Nanobody design against a CUB domain-containing protein from Daphnia pulex

Target sequence: MCSNVTSAGTGVVQSPNFPADYGNGFRTCKVTIVVPAGKKIRLEFTTFNLETRKGFIKVNDRNSTYLSGVTGNTFPAVVTTTSNTVLLQFTSASSTKSNSVTYNWQATYTAV

Starting nanobody, numbered sequentially rather than by an antibody scheme: QVQLQESGGGLVQAGGSLRLSCAVSGSLSSFYRMDWYRQAPGKQRELVASLINGIVMGYADSVKGRFTITRDNAKNTVYLQMNSLKPEDTAVYYCHADDFARSYAEGKSEYWGQGTQVTVSS

Here is the predicted structure of the unmutated complex.
Amino acid sequence: MCSNVTSAGTGVVQSPNFPADYGNGFRTCKVTIVVPAGKKIRLEFTTFNLETRKGFIKVNDRNSTYLSGVTGNTFPAVVTTTSNTVLLQFTSASSTKSNSVTYNWQATYTAV
Amino acid sequence: QVQLQESGGGLVQAGGSLRLSCAVSGSLSSFYRMDWYRQAPGKQRELVASLINGIVMGYADSVKGRFTITRDNAKNTVYLQMNSLKPEDTAVYYCHADDFARSYAEGKSEYWGQGTQVTVSS
């Protein structure tokens, strides 16, 4: 449903339907972020609202896992990678709770 | 090295049940996703069921209410209980794991079994 490769040196990655709720569907989305060779990636979440233990984000590259399945609404620390490529994976469970809480996320990335 | 081995496939009449097993050998971290996929003849492989850390993440709409994914930690085995089987459920079923603590590029963070055939006759 949502797989993407981004190759700009700066940009935004975000949940489906952002800023609306990412939906009740069960899904896995993968985003590969690439910046120019010789640079590293600074990734910072500016919105972070995952349904606790029902939505997860993993962020890793070939050398490290920077976020190993974070969940809930506590902002993750800023990620600075050791390479110019990083993978973000978002997995959401089926859910019937959608009325009073909006679940969504957004992160900015820059080459550094 | 992680290996996944499926078993429990076979031929069954419509309305019947089967339980698939996926034995996990090797070392996965304490934080991983386990999935069942299936691929019918002439169709793309589709995700059927998933769990993360013992929490059921969901089921494909076509199997919801009929299939149940579970994990037995003591046996290091993931199961797919398939009830009320239909001819449309005929496919090769694959076990899949994604280890959240591993990097995808240096080694594998994703592992696939060989598949087990399920055939539902009408």

All structures here are models, so every effect on binding is a prediction and not a measurement.

1. S50T/G58S/F100Y/S103T ranks far worse than the starting design, which remains the working design. Before mutation, binder S50 rests against target F26 and binder F100 against target K58 and G69, while binder G58 and S103 only graze the surface. The variant cannot be placed reliably. Each mutation adds a little bulk, so crowding is plausible, but no single one can be blamed.

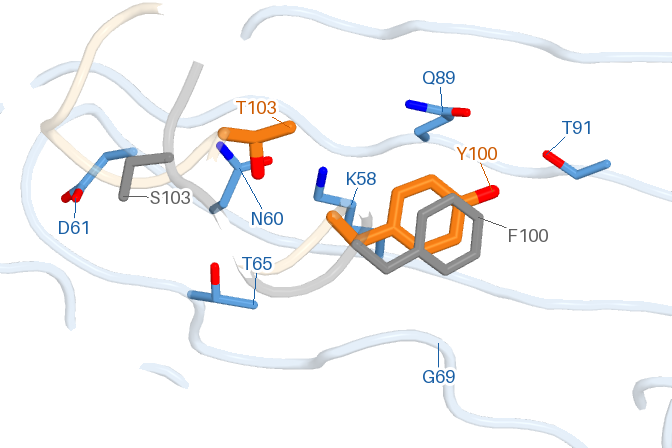
F100Y and S103T, laid onto the earlier pose near target K58, N60, T65 and G69, with old side chains gray, new ones orange and target residues blue. Throughout, dashed lines are the polar contacts of just the one model drawn; a bond that most other predictions lack is treated as absent in the text.

2. A101D leaves predicted binding about the same. Binder A101 in CDR3 makes a backbone hydrogen bond to target T65, whereas the aspartate bonds to target S68. One polar contact seems to substitute for another, and the mutation is not kept.

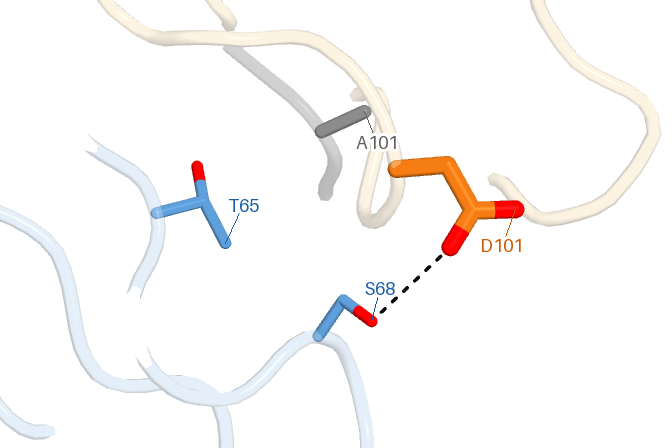
A101D beside target T65 and S68.

3. M57G is expected to hurt and is set aside. Binder M57 in CDR2 lies against target F26, K54, F56, T91, S92 and A93, with a backbone-to-backbone hydrogen bond to target S94. Glycine gives no dependable binding position. Removing the side chain probably leaves this partly aromatic patch uncovered and loosens the loop.

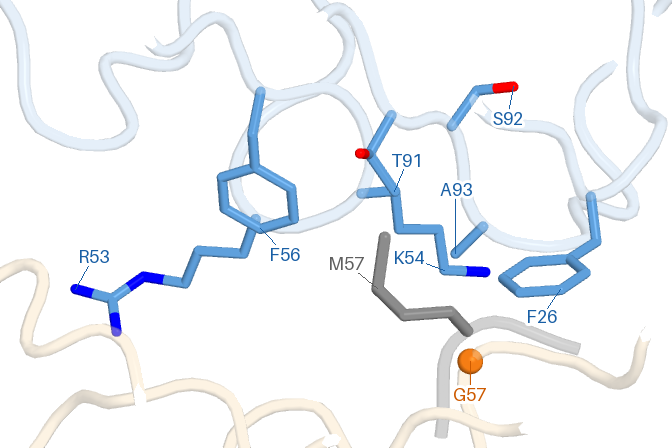
M57G with target F26, K54, F56, T91, S92 and A93.

4. With R33Y/I52P/V56H/S103E, predicted binding is much weaker, and the working design stands. Binder R33 in CDR1 hydrogen-bonds to target T28, Q89 and T91, and binder I52 covers target F56 and T91. Binder V56 and S103 are peripheral. The variant's placement is uncertain. Proline might distort CDR2 and tyrosine might fit poorly in the arginine's place, but these effects cannot be separated.

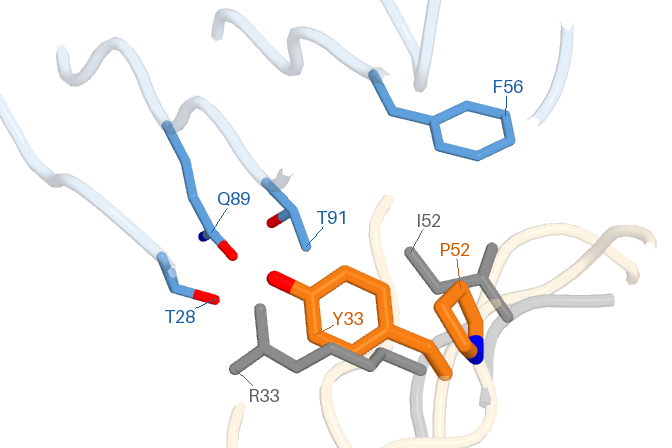
R33Y and I52P, laid onto the earlier pose by target T28, F56, Q89 and T91.

5. V56I/G58N/S103N comes out far behind in the prediction and is dropped. All these binder positions touch the target only lightly, so the old contacts do not explain why no reliable complex emerges. As in variant 1, binder G58 is replaced. Glycine may provide needed room or backbone freedom, although both variants also alter binder S103.

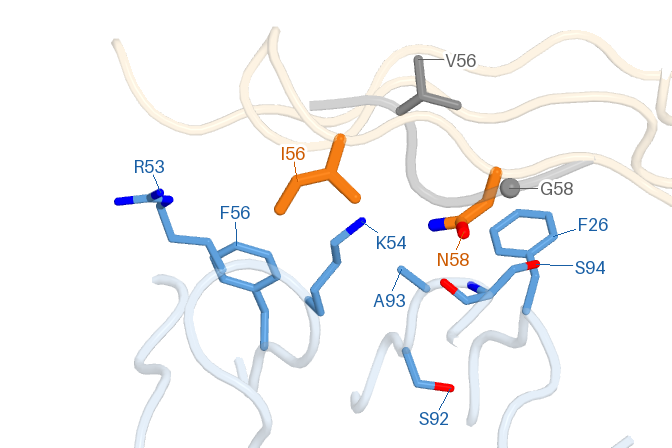
G58N and V56I, laid onto the earlier pose near target F26, A93 and S94.

6. R33S ranks better and becomes the working design. Serine gives up the arginine's hydrogen bonds to target T28, Q89 and T91, and the nanobody shifts. Binder Y32 now meets target K58 and G69, while binder F31 leaves target F56 and G69, and binder M57 leaves target K54. The benefit presumably comes from this reseating, since the serine itself makes no lasting contact.

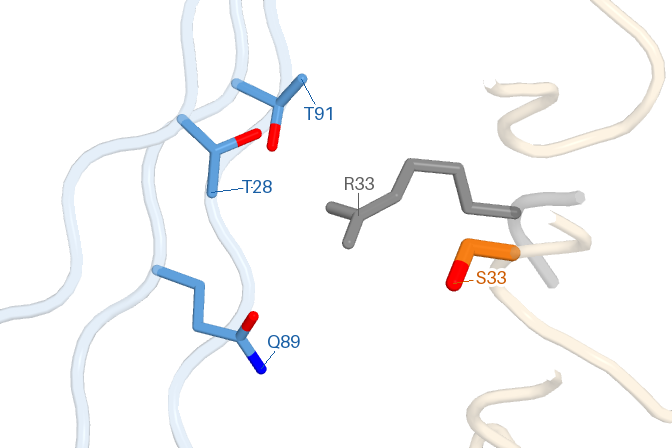
R33S facing target T28, Q89 and T91.

7. Y32W/F100I/A101G/S109Y is predicted to bind much more weakly and is not adopted. Tryptophan loses the hold of binder Y32 on target K58 and G69. Binder F100 lies against target S68 and hydrogen-bonds through its backbone to target T65, whereas isoleucine leans on target K58 instead. Binder G101 and Y109 offer little contact, and binder D99 loses its backbone bond to target K58. Both CDR1 and CDR3 appear less well anchored.

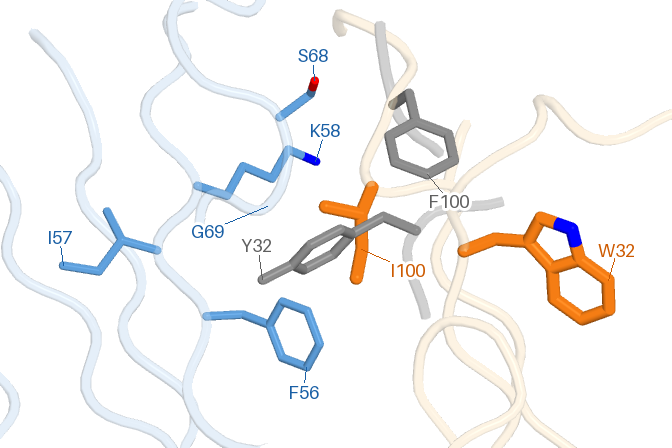
Y32W and F100I around target K58, S68 and G69.

8. Y32F/I55T/M57A ranks far worse, leaving the working design unchanged. It removes the hydroxyl from binder Y32, shrinks binder I55 beside target R53, and cuts back binder M57 over target F26 and F56. No trustworthy pose results. Given the glycine in variant 3, alanine at binder position 57 is a reasonable suspect, though it is not tested alone.

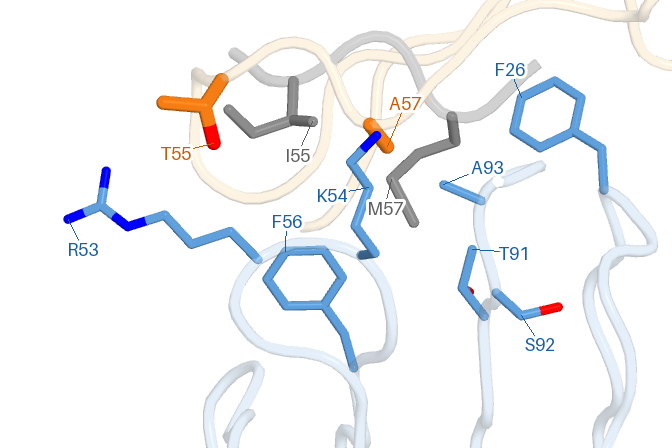
M57A and I55T with target F26, R53, F56 and T91.

9. Predicted binding is much weaker for I52A/I55T/S103L, which is discarded. Binder I52 and I55 give CDR2 nonpolar contact with target F56, T91 and R53, while binder S103 just brushes target N63. The model finds no convincing fit for the variant. Thinner hydrophobic cover over target F56 is one possible cause.

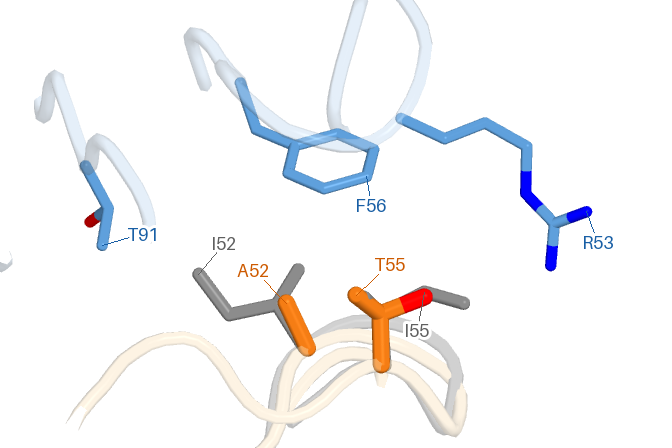
I52A and I55T, laid onto the earlier pose near target R53, F56 and T91.

10. D99I is expected to help and joins the working design. Both residues make the same backbone hydrogen bond to target K58, so the contacts do not explain the gain. A beta-branched, uncharged side chain may support this CDR3 conformation better than aspartate does.

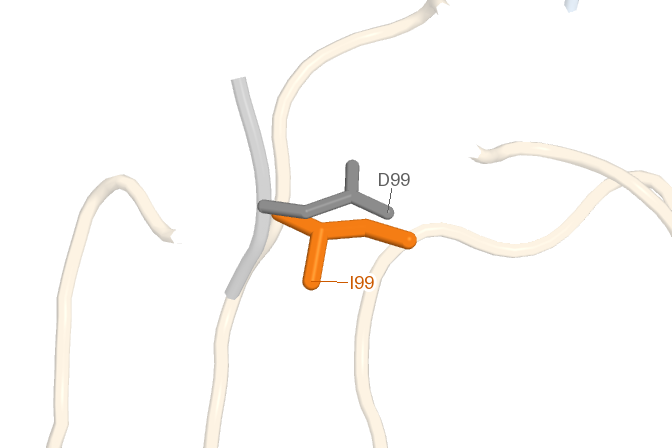
D99I, with no target residue near enough to draw.

11. F31I/S33R/M57L/S109Y comes out ahead in the prediction, and all its mutations are kept. Binder position 31 stays off the target. The restored binder R33 hydrogen-bonds to target Q89, despite the like charge of target K30 nearby. Binder L57 still covers target F26 and F56, trading contact with target T91 and S94 for packing and a backbone bond at target K54. Binder Y109 bonds to the backbone of target D61 and R62, beyond the serine's reach. Elsewhere, binder Y32 and N53 engage target S68, binder A101 meets target N60, and binder Y104 releases target R62 and N63. The credit belongs to the set, especially as S109Y also appears in variant 7.

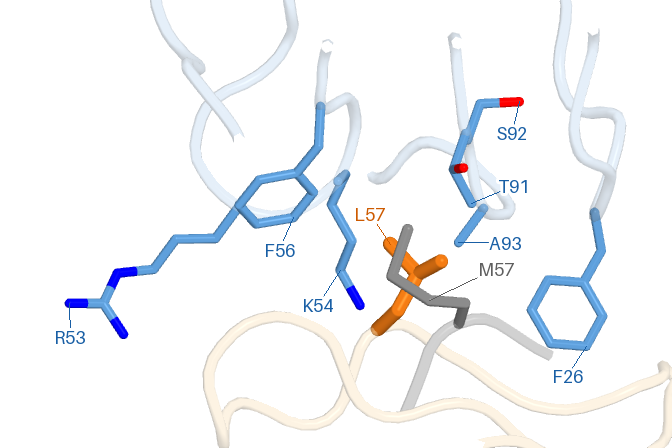
M57L among target F26, K54, F56, S92 and A93.

12. R33S/A101L/R102L is predicted to bind more weakly and is not retained. Serine forfeits the bond to target Q89. Leucine loses binder A101's fit against target N60 and S64 and its backbone bond to target T65, and binder L102 has no persistent contact. The salt bridge from binder D98 switches from target K58 to K30. R33S alone is favorable in variant 6, so the leucines or the changed background probably matter here.

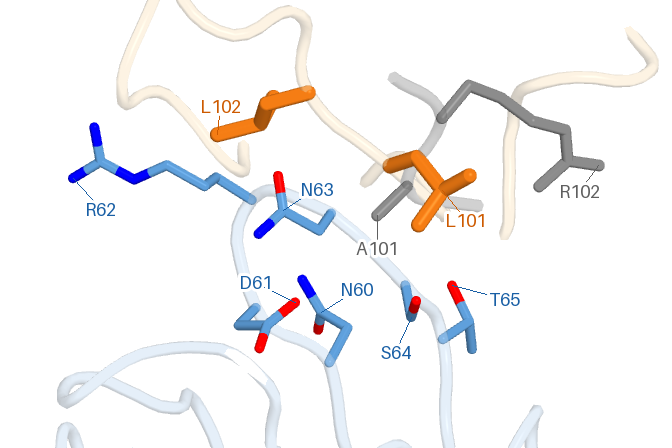
A101L and R102L along the target segment from N60 to T65.

13. F100L makes no appreciable difference to the ranking, so the working design keeps phenylalanine. The ring rests on target S68, while leucine only skims target K58, T65 and S68, and binder A101 slips off target N60. An aromatic ring appears dispensable here.

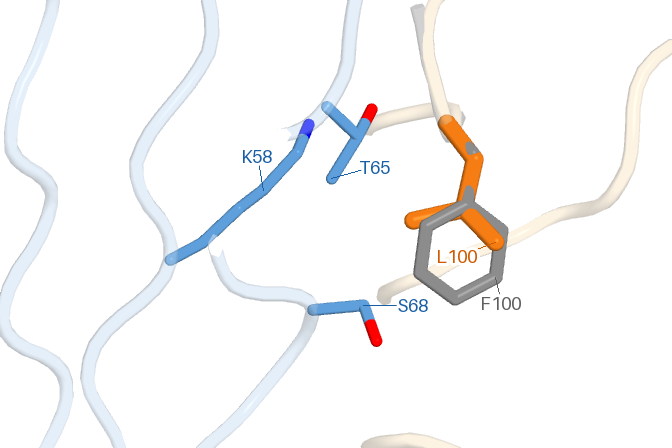
F100L near target K58, T65 and S68.

14. E106D also leaves predicted binding essentially unchanged and is not taken forward. Binder E106 only grazes target R62, and the shorter aspartate makes no consistent contact. Binder A101 again loses target N60, with little apparent cost. The mutation preserves the charge at what seems to be a tolerant edge position.

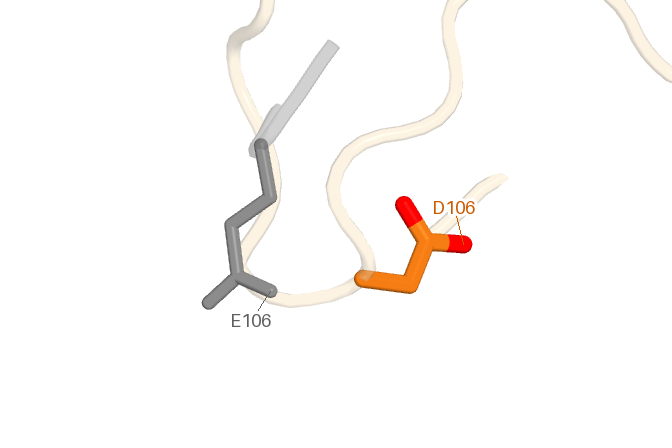
E106D, with the old binder laid onto the new pose and no target residue close enough to show.

15. D98Y is expected to hurt greatly and is rejected. Binder D98, at the start of CDR3, forms a salt bridge with target K58 and a hydrogen bond to target Q89. With tyrosine, the binding position is unresolved. This single mutation is direct evidence that the site matters, probably because a compact carboxylate complements the lysine where a bulky, neutral ring cannot.

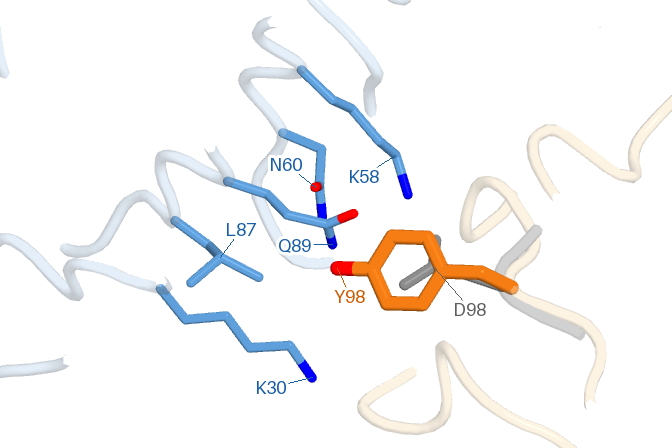
D98Y, laid onto the earlier pose among target K30, K58, N60, L87 and Q89.

16. Y32L/S50W/Y109E falls far behind the working design in the prediction and goes no further. It replaces binder Y32 against target K58, S68 and G69, binder S50 against target F26, and binder Y109 at the backbone of target D61 and R62. The new complex is too uncertain to read. Losing the tyrosines or forcing tryptophan into a serine's space could each be responsible.

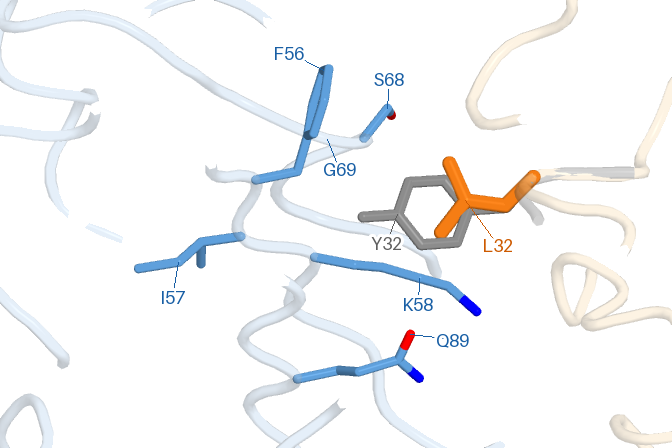
Y32L, laid onto the earlier pose by target K58, S68 and G69.

17. N53L/F100L/Y104D is predicted to bind more tightly and becomes the working design. Binder position 53 exchanges a hydrogen bond to the backbone of target S68 for hydrophobic contact with target F56. Binder L100 lies against target S68 and makes a backbone bond to target T65, while binder position 104 stays clear. Binder Y109 adds contacts with target N60 and S64 as binder A101 loses them, and binder L57 loses its bond to target K54. Since F100L alone is neutral, the gain likely needs another of these mutations, perhaps N53L covering the aromatic ring.

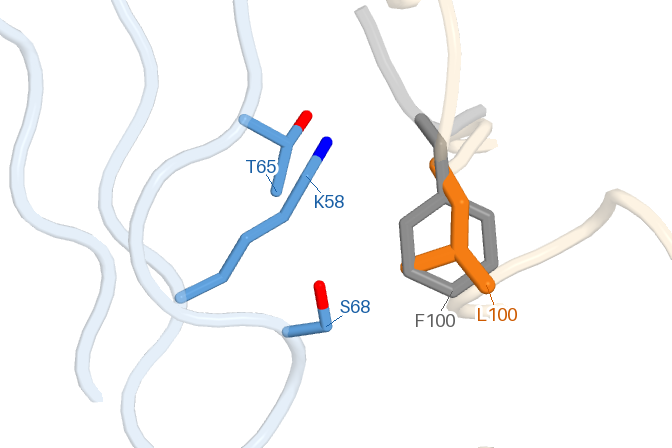
F100L alongside target K58, T65 and S68.

18. L57F/D98L/R102K ranks far worse and is left behind. It enlarges binder L57 between target F26 and F56, removes the carboxylate that binder D98 offers target K58 and Q89, and changes binder R102 beside target N63. No credible pose is found. The result agrees with variant 15 on the value of the aspartate, though the other mutations may contribute.

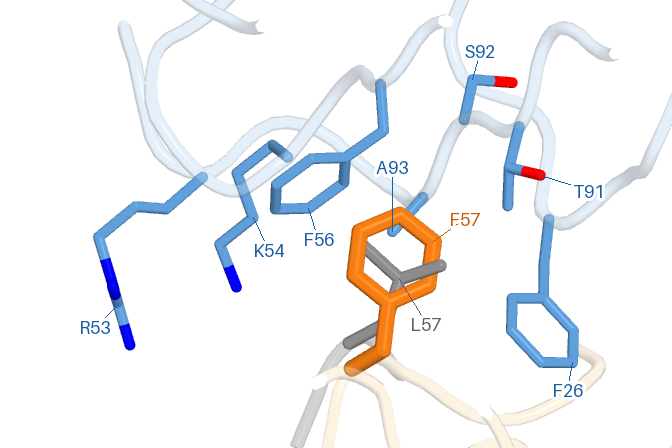
L57F with target F26, K54, F56, T91 and A93.

19. For I55P/E106D/K108E, predicted binding is stronger, and the mutations are carried forward. Proline gives up binder I55's contact with target R53, and neither acidic residue settles on the target. Binder R33 moves away from target K30 and engages target T28 and T91, binder L100 gains target K58, and binder L57 loses target S92. The effect looks indirect, perhaps through a stiffer CDR2 or a charge better suited to this lysine- and arginine-bearing face. E106D is neutral by itself in an earlier background.

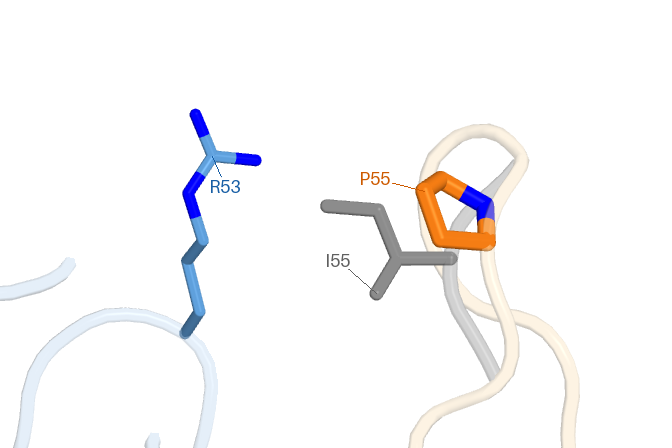
I55P near target R53.

Variant 19 is the best design overall. It ranks far better than the start, has a confidently modeled interface, and carries F31I/N53L/I55P/M57L/D99I/F100L/Y104D/E106D/K108E/S109Y.

Final sequence: QVQLQESGGGLVQAGGSLRLSCAVSGSLSSIYRMDWYRQAPGKQRELVASLILGPVLGYADSVKGRFTITRDNAKNTVYLQMNSLKPEDTAVYYCHADILARSDADGEYEYWGQGTQVTVSS

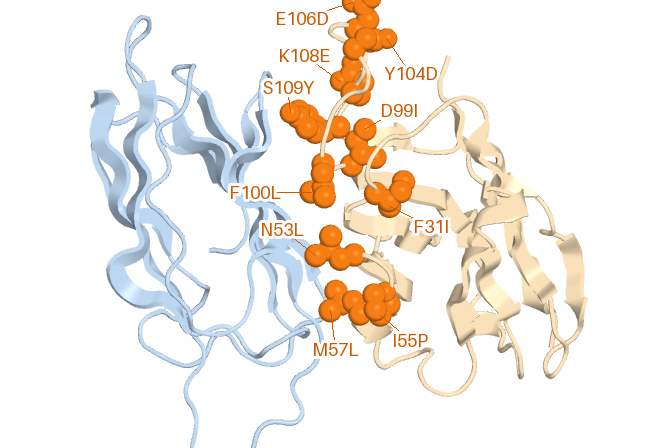
The whole final complex, with the target pale blue, the binder pale orange and side chains that differ from the start as orange spheres.

The predictions favor nonpolar cover for target F26 and F56. Binder I52, L53 and L57 supply it over target F56, while binder L57, S50 and framework L47 meet target F26. Methionine and leucine both serve at binder position 57, and small residues at binder positions 50 and 58 look safest.

On the neighboring polar surface, the predictions favor aspartate at binder position 98, paired with target K58 and Q89. Binder E110 pairs with target K30, and binder Y32 rests against target K58 and G69. Binder R33 bonds to target T28 and Q89, but its value depends on context. Along CDR3, binder I99 and L100 make backbone bonds to target K58 and T65, while binder Y109, R102 and A105 hold the target segment from N60 to S64.

The changes most clearly disfavored are glycine at binder position 57 and tyrosine at 98, each tested alone. Replacing binder Y32, S50, I52 or G58 also looks risky, although that evidence comes only from combined mutations.